An arginine on one strand of N-(5'-phosphoribosyl)anthranilate isomerase, an enzyme of tryptophan biosynthesis, marked the site studied here. Loops and a helical face surrounded it, and the binder was a nanobody. All structures and binding outcomes below came from computation, and none was measured.

Target sequence: MRIRVKICGITRLEDAMAAVQHGADAIGFILWPQSERYISPEEAGRIVKCLPPFVRAVGVYVNPDKSWVEETSATAGLDLLQFHGDESADFCSRFHLPYIKAVRVRDGLDLLQYAQHYAGARGLLLDAYTAGIPGGTGHVFDWKLIPAELPLPWILSGGLHPGNITDAIGQTHLSAIDVSSGVEVAKGIKDVNKISAFMQRVRSCEDVRSS

Starting nanobody: QVQLQESGGGLVAAGGSLRLSCAASGNIFRIRTTGWYRQAPGKERELVASINSPGITEYADSVKGRFTISRDNAKNTVYLAMASLKPEDTAVYYCAADTRPRKGGEPLEEKDVAYWGQGTQVTVSS

Predicted complex (target, then binder):
């Protein structure tokens, strides 16, 4: 089965097109102004208009106001919402778009509770956590923390790059991947060679899985 | 500007049950996560259970299956139902509230607690 890949933190048209040309299924736009990978909804919208059919445009939010989600999703032309904060399931369900709920995985976190609580989501995005550091850390979490049977689809995220993606696919039953900093030259600026290497490794693992 | 008022502590025999209450007043809309900490004599204070704004709960390993945290939004009160109590559960129990916006899955951290209750003693006799 094909592994789905989202390249997140896109801020430039050329980076979006490089991701798509190398087989990305989705492009992520950070619509959280505090992020170093932030893109305005107008600029995201210009990029979305250039995407070929069937590539998903995903907006990423952290504890947004309802009006911010409504305005930016319409302006950018988004297909899918990703909520990365402590947004309630009720809040996430108030929009006319499907959503993914992100959660930072750590020892002691009950992922089954999250899956039940956010049962209306299209899936859970499983991100890394490091104690005492807010936000993403660039490091992977212990993938053994992922339950064998999670009642929602899930996307592996957090610290992934060309050097570790083969191990991640070999150690988990993932069918979807999210990558951002692991394919960058600088924050918000992608490296086409890293994108190419990342995607080649993912596709190679698909071939091995199917044998 | 948030006040936390605990009740429900006391003396109970091993195997018994207690329910602690933490009533919040003041600017309660700022509260993002409410938790219970405990401190036994000679020990460091530890998180026992928490419940965040969406209603996601978390427990210390030592109390899983025996303690239940819950919230009544109409009364602005968080409860800790403690069952199958052991002498090792003897401690002062503190209600704690955090007001920081957080990413999903982040735990309540003691350093981030903005408001503390005065504490209530729980004593479990053998």
């Amino acid at each position: 089965m094909r592994i789905r890949v989202k390249i997140c933190g896109i801020t430039r048209l050329e980076d979006a097109m490089a991701a798509v040309q190398h087989g990305a299924d989705a492009i992520g736009f950070i619509l959280w102004p505090q992020s170093e990978r932030y893109i305005s909804p107008e600029e995201a919208g210009r990029i979305v208009k250039c995407l070929p059919p069937f590539v998903r445009a995903v907006g990423v939010y952290v504890n947004p106001d309802k009006s911010w989600v409504e305005e930016t999703s319409a302006t950018a032309g988004l297909d899918l919402l990703q909520f990365h904060g402590d947004e309630s399931a009720d809040f996430c369900s108030r929009f006319h778009l499907p959503y993914i709920k992100a959660v930072r995985v750590r020892d002691g976190l009950d992922l089954l509770q999250y899956a039940q609580h956010y049962a209306g989501a299209r899936g859970l995005l499983l991100d890394a956590y490091t104690a005492g550091i807010p936000g993403g850390t660039g490091h992977v979490f212990d993938w053994k923390l992922i339950p064998a049977e999670l009642p929602l689809p899930w996307i592996l995220s957090g610290g992934l790059h060309p050097g570790n993606i083969t191990d991640a696919i070999g150690q988990t039953h993932l069918s979807a991947i999210d990558v951002s900093s692991g394919v960058e030259v600088a924050k918000g600026i992608k490296d086409v060679n890293k994108i190419s290497a990342f995607m080649q490794r993912v596709r190679s693992c698909e071939d091995v899985r199917s044998s | 500007q948030v006040q936390l008022q605990e009740s429900g502590g006391g003396l109970v025999a091993a195997g018994g049950s207690l329910r602690l209450s933490c009533a919040a007043s003041g600017n309660i809309f700022r509260i993002r996560t409410t938790g219970w900490y405990r401190q036994a004599p000679g020990k460091e204070r530890e998180l026992v259970a928490s419940i965040n704004s969406p209603g996601i709960t978390e427990y210390a390993d030592s109390v899983k299956g025996r303690f239940t945290i819950s919230r009544d939004n109409a009364k602005n009160t968080v409860y800790l139902a403690m069952a199958s109590l052991k002498p090792e559960d003897t401690a002062v129990y503190y209600c704690a509230a955090d007001t920081r916006p957080r990413k999903g899955g982040e735990p309540l951290e003691e350093k981030d607690v903005a408001y503390w209750g005065q504490g209530t003693q729980v004593t479990v006799s053998s």

Numbering ran sequentially along each chain, with no antibody scheme. Changes always refer to the binder, and target residues are marked as such. At the start, binder CDR1 reached target D86, CDR2 lay against the helix bearing target Q113, Y114 and H117, and CDR3 ran past that arginine, target R104. Each trial was compared with the parent sequence, the best design up to then.

## Trial 1

With I56→L and E106→G, predicted binding was sharply reduced. I56 in CDR2 had rested against the target helix, while E106 in CDR3 had formed a salt bridge with target R104 and touched target Y129. The variant could not be placed reliably. Leucine preserved hydrophobic character, so losing the acid seemed the likelier cause.

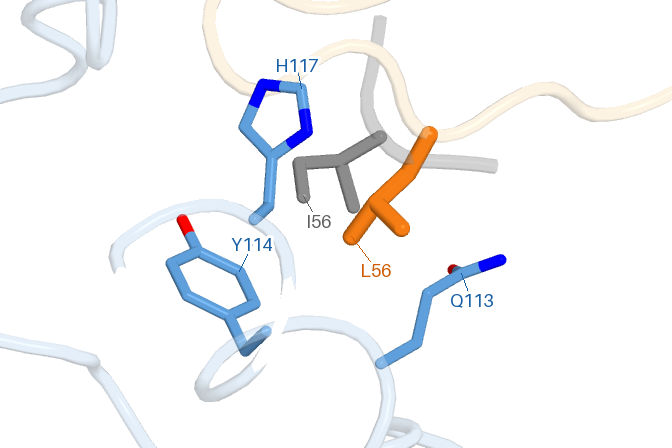
I56→L beside target Q113, Y114 and H117, with the old side chain gray, the new one orange and target residues blue. Dashes in these pictures mark polar contacts in a single prediction; a bond that most other predictions lack is treated as absent in the text.

## Trial 2

R100→G with E109→S, both in CDR3, was computed to be strongly unfavorable. R100 had made no lasting target contact, and E109 had hydrogen-bonded to target Y129. No dependable binding mode emerged. Glycine may have loosened the loop, but the two changes could not be separated.

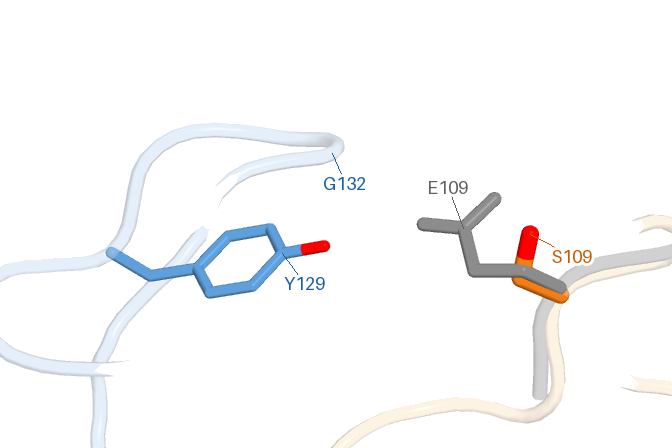
E109→S, overlaid on the parent pose, near target Y129 and G132.

## Trial 3

N52→H and R100→K reduced predicted binding. N52 in CDR2 had grazed target Y114, whereas histidine made no persistent contact, and position 100 remained unengaged. Binder K103 gained contact with target H84. These small shifts did not explain the decline.

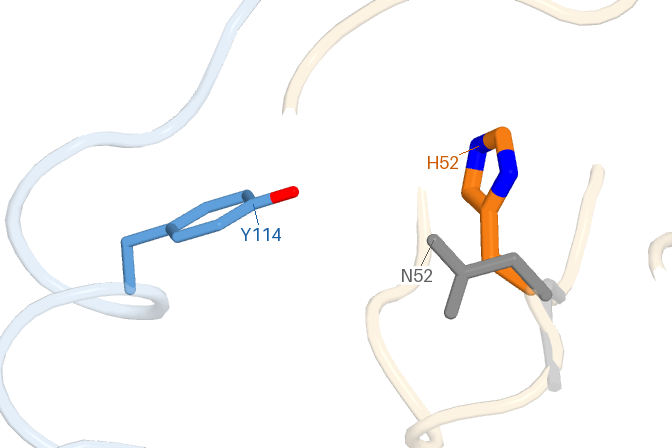
N52→H next to target Y114.

## Trial 4

R30→S and E106→D improved predicted binding, and both entered the parent sequence. Position 30 in CDR1 had no steady contact before or after. D106 kept the salt bridge to target R104 and the contact with target Y129, so a shorter acid could serve here. Binder K103 now lay close to the like charge of target R104. The contacts left the source of the gain unclear.

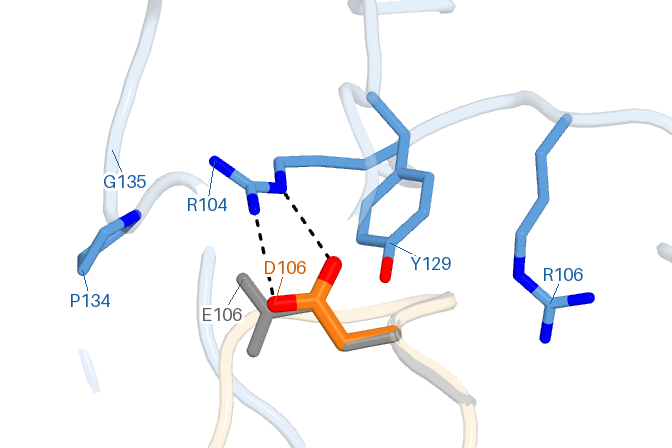
E106→D among target R104, R106 and Y129.

## Trial 5

Predicted binding fell steeply with R32→I and D106→S. R32 in CDR1 had paired with target D86, and D106 with target R104. Neither replacement could form a salt bridge, and the variant's placement was uncertain. Either lost charge might have been responsible.

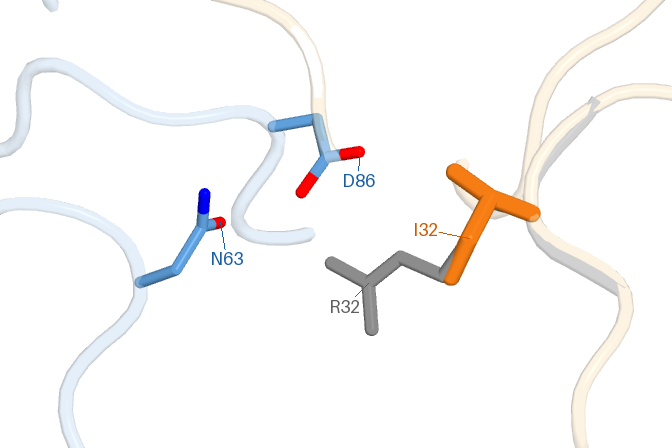
R32→I, superimposed on the parent pose, near target N63 and D86.

## Trial 6

I56→L with R102→K was computed to be favorable, and both were carried forward. Like isoleucine, L56 nestled against target Q113, Y114 and H117. K102 in CDR3 preserved the backbone-mediated hydrogen bonds to target N63 and D86. Target Y114 gained a hydrogen bond from binder N52 and lost one to the backbone of binder G105. Neither change could take sole credit, but leucine's acceptance here pointed to E106→G as the problem in trial 1.

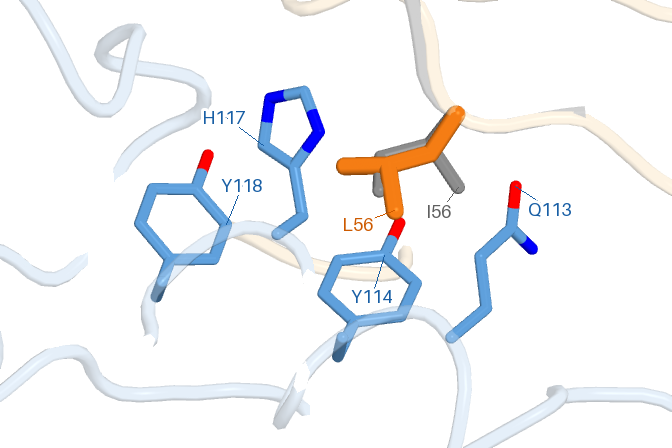
I56→L against target Q113, Y114, H117 and Y118.

## Trial 7

L56→W and D106→N greatly reduced predicted binding. No trustworthy complex was obtained. Tryptophan may have been too bulky for leucine's place on the target helix, while asparagine kept aspartate's shape but lacked the charge that complemented target R104.

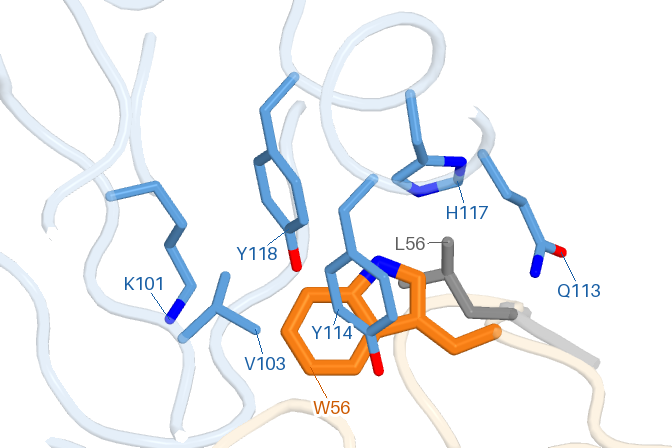
L56→W, overlaid on the parent pose, by target Q113, Y114 and H117.

## Trial 8

The pair R32→H and K102→Y was computed to be highly unfavorable. The variant's position on the target was unresolved. Histidine, shorter and mostly neutral, was probably a poor substitute in the salt bridge with target D86. Tyrosine might also have disturbed the backbone bonds from position 102 to target N63 and D86.

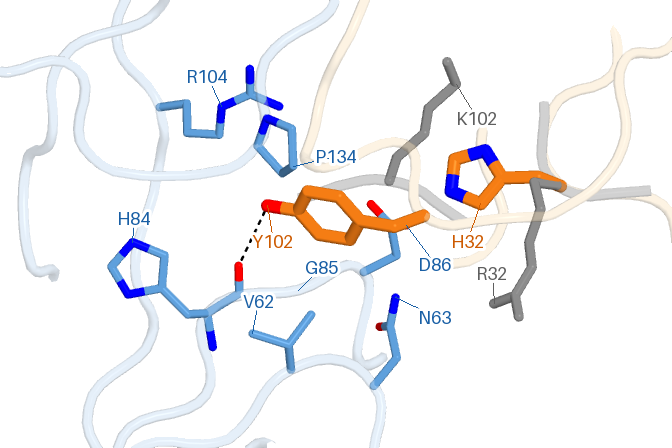
K102→Y and R32→H around target N63, H84 and D86.

## Trial 9

With L56→Y and K103→Q, predicted binding dropped substantially. Y56 reached target L109 and D110, bonding to the latter's backbone, but left target H117. Q103 in CDR3 still touched target R104 but lost target W32. Binder G55 gained a backbone bond to target H117, while N52 lost its bond to target Y114 and P54 its contact with target D86. The larger ring may have displaced CDR2.

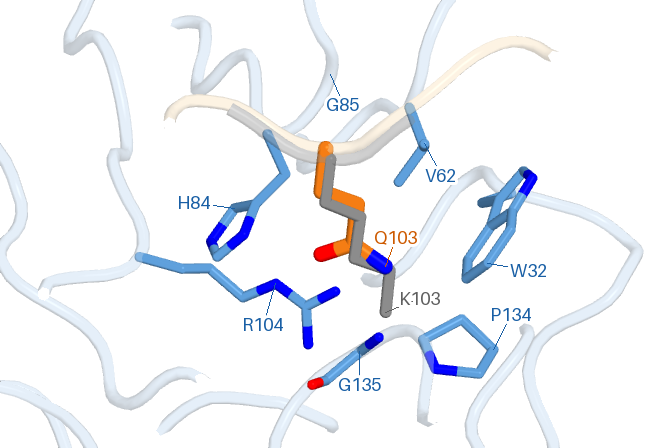
K103→Q among target W32, V62 and R104.

## Trial 10

T57→Q and K103→L left predicted binding essentially unchanged, and neither was kept. Position 57 in CDR2 retained its backbone bond to target Q113 but lost the side-chain one. L103 removed the like charge beside target R104 and traded target W32 for V62, P134 and G135. A gain in nonpolar contact may have offset the lost bond.

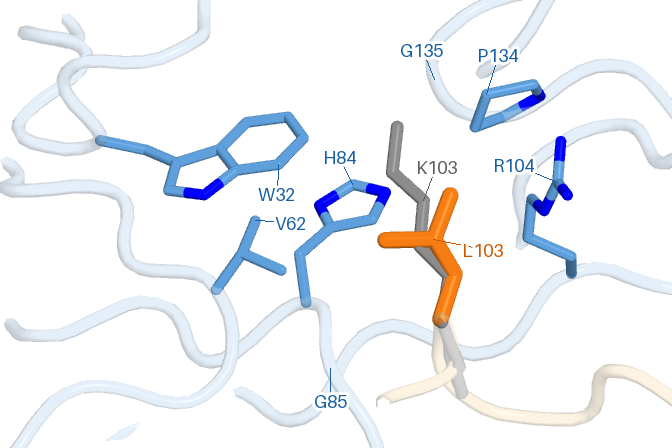
K103→L near target V62, R104, P134 and G135.

## Trial 11

E58→Y with P101→T was computed to be markedly unfavorable. E58 in CDR2 had formed a salt bridge with target R106, and P101 in CDR3 had only brushed target N63. The modelled complex was unreliable. Losing either the charge pair or proline's restraint on the loop could have accounted for this.

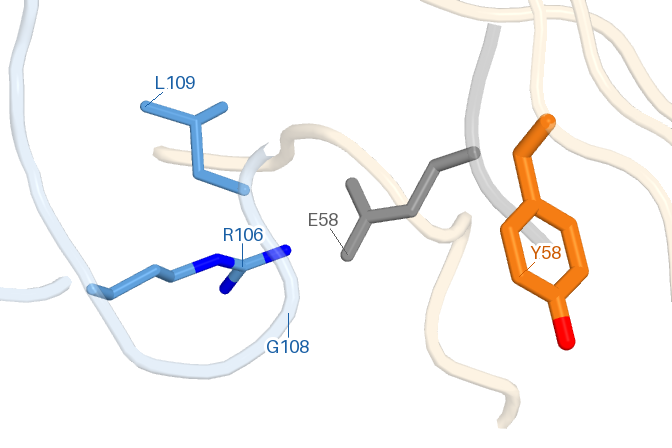
E58→Y beside target R106, G108 and L109.

## Trial 12

Predicted binding was about unchanged by N52→I and K103→F, so the parent sequence stood. F103 kept target W32 and R104 and added target V62, H84, P134 and G135. I52 could not hydrogen-bond to target Y114, and binder P54 lost its contacts with target D86, S88 and H117, although S53, P101 and K102 made new ones. A better fit in CDR3 may have been cancelled by a poorer one in CDR2.

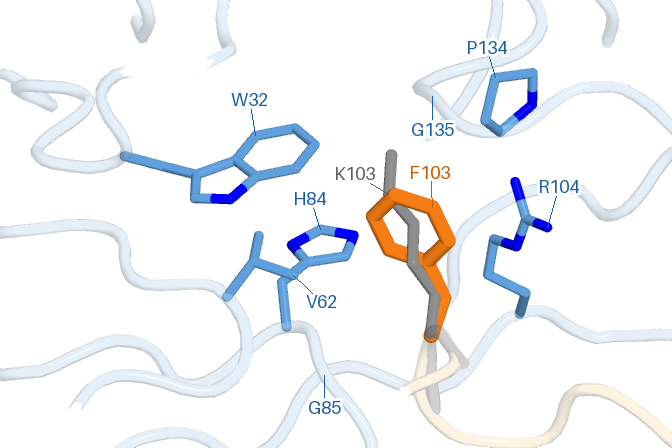
K103→F surrounded by target W32, V62, H84, R104 and P134.

## Trial 13

L56→I and K103→E were together computed to be unfavorable. I56 touched the same helix residues as leucine, but target Y114 switched its hydrogen bond from binder N52 back to G105. E103 formed a salt bridge with target R104 and bonded to the backbone of target G135, while losing target W32. Placing a charge in partly nonpolar surroundings may have cost more than the pairing returned, though the reversion at 56 could also have contributed.

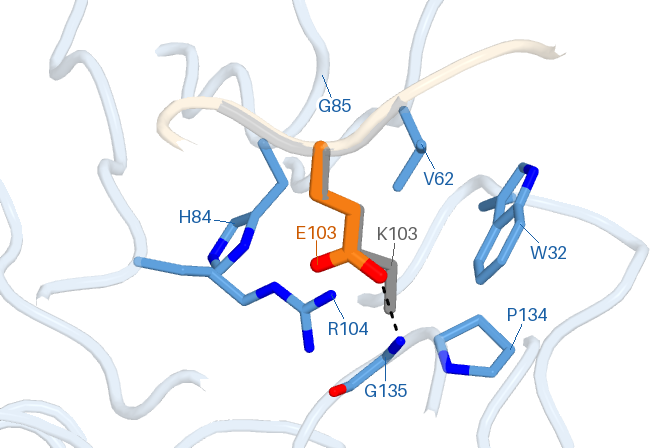
K103→E near target W32, R104 and G135.

## Trial 14

K103→F with E109→I improved predicted binding, and both joined the parent sequence. The ring again lay among target W32, V62, H84, R104, P134 and G135, removing the like charge, and binder K102 gained a backbone bond to target D86. I109 only skimmed target Y129, so the former hydrogen bond there was dispensable in this setting. Unlike in trial 12, CDR2 kept its contacts. The contacts suggested phenylalanine as the main contributor, although it was never tested alone.

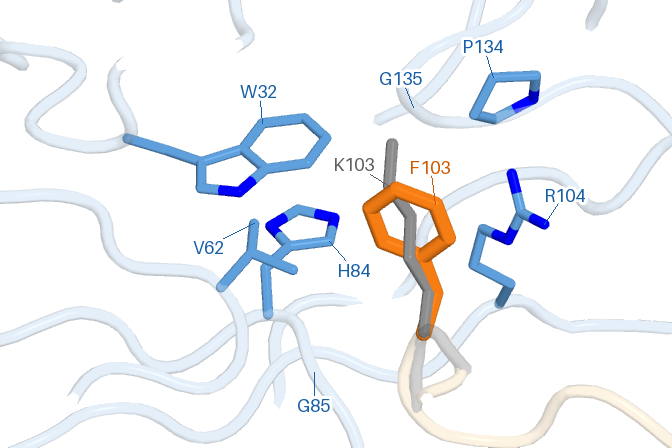
K103→F with target W32, V62, H84, R104, P134 and G135.

## Trial 15

G104→S and G105→L in CDR3 severely reduced predicted binding. G104 had made backbone-to-backbone bonds with target H84, G85 and R104. Serine lost the G85 bond while adding others to target H84. L105 kept the backbone bond to target R106, bonded to target G85 and pressed against target D86, K101, Y114 and Y118. Binder N52 and P54 lost their hydrogen bonds to the helix. Despite the added contacts, side chains probably crowded this close approach.

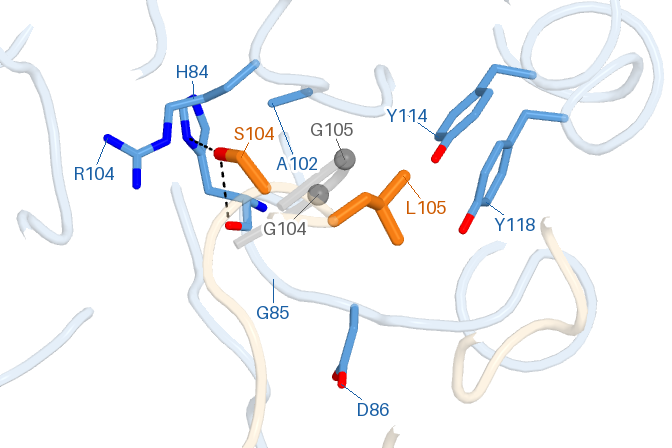
G104→S and G105→L among target H84, G85, D86, R104 and Y114.

## Trial 16

G104→T with D106→E was computed to be unfavorable. T104 lost the backbone-to-backbone bond with target G85, but made other hydrogen bonds and contacted target K101, A102, V103 and Y114. E106 maintained its contacts with target R104 and Y129. Crowding at 104 again seemed plausible, but this trial also undid a change from trial 4.

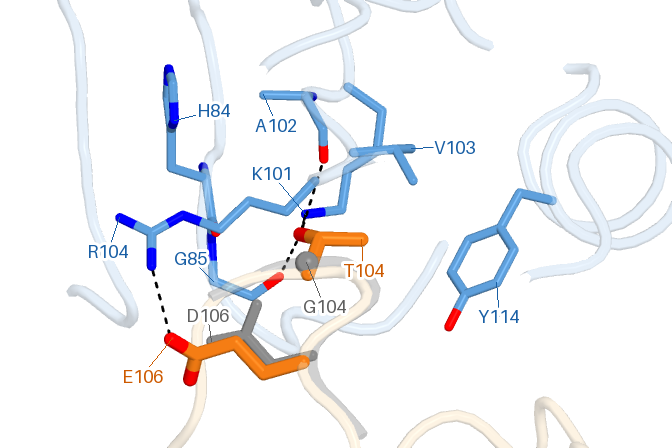
G104→T and D106→E near target H84, G85, K101 and R104.

## Trial 17

L56→R and F103→L brought a large reduction in predicted binding. No credible arrangement was found. Leucine offered less surface than phenylalanine to the pocket by target W32, but had been tolerated in trial 10. Suspicion therefore fell more on the long, charged arginine against the target helix.

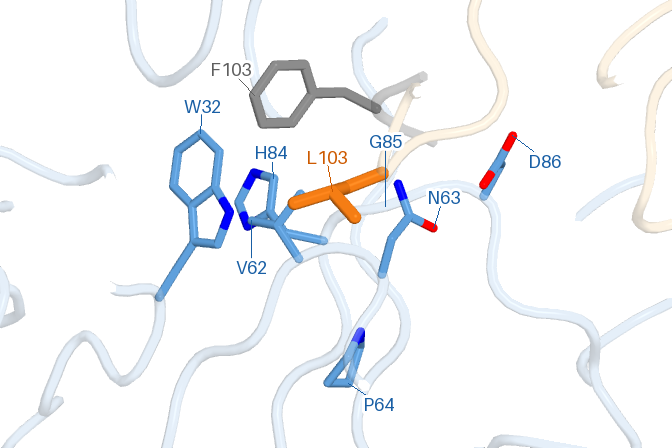
F103→L, superimposed on the parent pose, near target W32, V62 and H84.

## Trial 18

With L56→F and K102→H, predicted binding was much reduced. F56 touched target Q113 and Y114 but lost H117, and binder N52 no longer bonded to target Y114. H102 kept most of the backbone bonding but lost a bond to target D86. As with tryptophan and tyrosine, an aromatic at 56 appeared to fit poorly, though each came with another change.

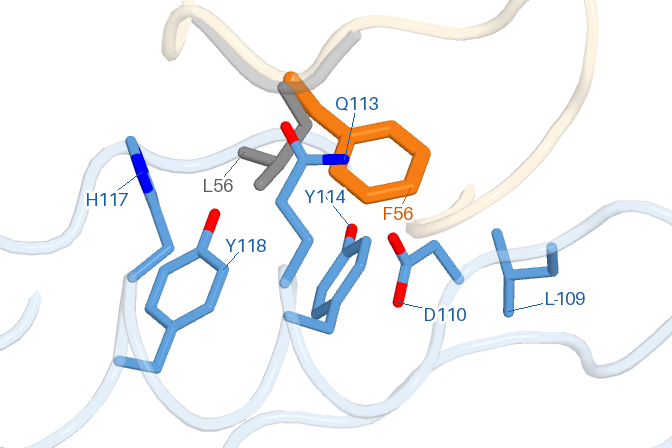
L56→F against target Q113, Y114 and H117.

## What the target wanted

The best design came from trial 14 and carried R30→S, I56→L, R102→K, K103→F, E106→D and E109→I. Its predicted binding was greatly improved over the start, with a confidently modelled interface.

Final nanobody: QVQLQESGGGLVAAGGSLRLSCAASGNIFSIRTTGWYRQAPGKERELVASINSPGLTEYADSVKGRFTISRDNAKNTVYLAMASLKPEDTAVYYCAADTRPKFGGDPLIEKDVAYWGQGTQVTVSS

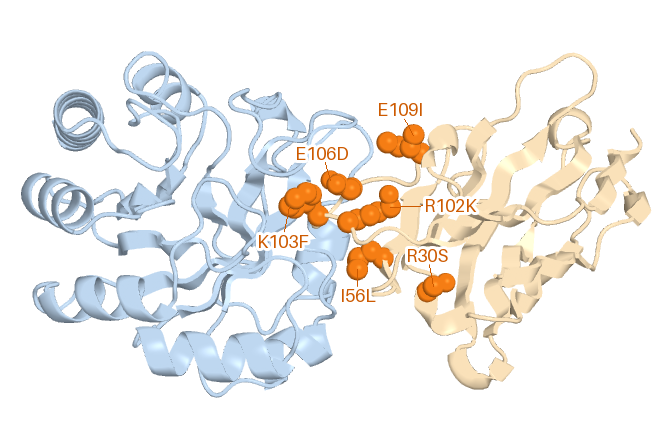
The final complex, with the target pale blue, the binder pale orange and side chains differing from the start as orange spheres.

In CDR3, the predictions favored lysine at 102, whose backbone bonded to target N63 and D86, and phenylalanine at 103, in the pocket bounded by target W32, V62, H84 and R104. Glycines at 104 and 105 allowed close backbone bonding, with P107 resting against target R106 and Y129.

They also favored complementary charges: binder R32 opposite target D86, E58 opposite target R106, and an acid at 106, best as aspartate, opposite target R104. Along the target helix, they favored leucine at 56, supported by hydrogen bonds from binder N52, P54 and T57.

Because changes came in pairs, these preferences remained inferences. The predictions argued against removing those salt bridges, placing aromatics or arginine at 56, putting glutamine or glutamate at 103, and adding side chains at 104 and 105, even where doing so created more contacts.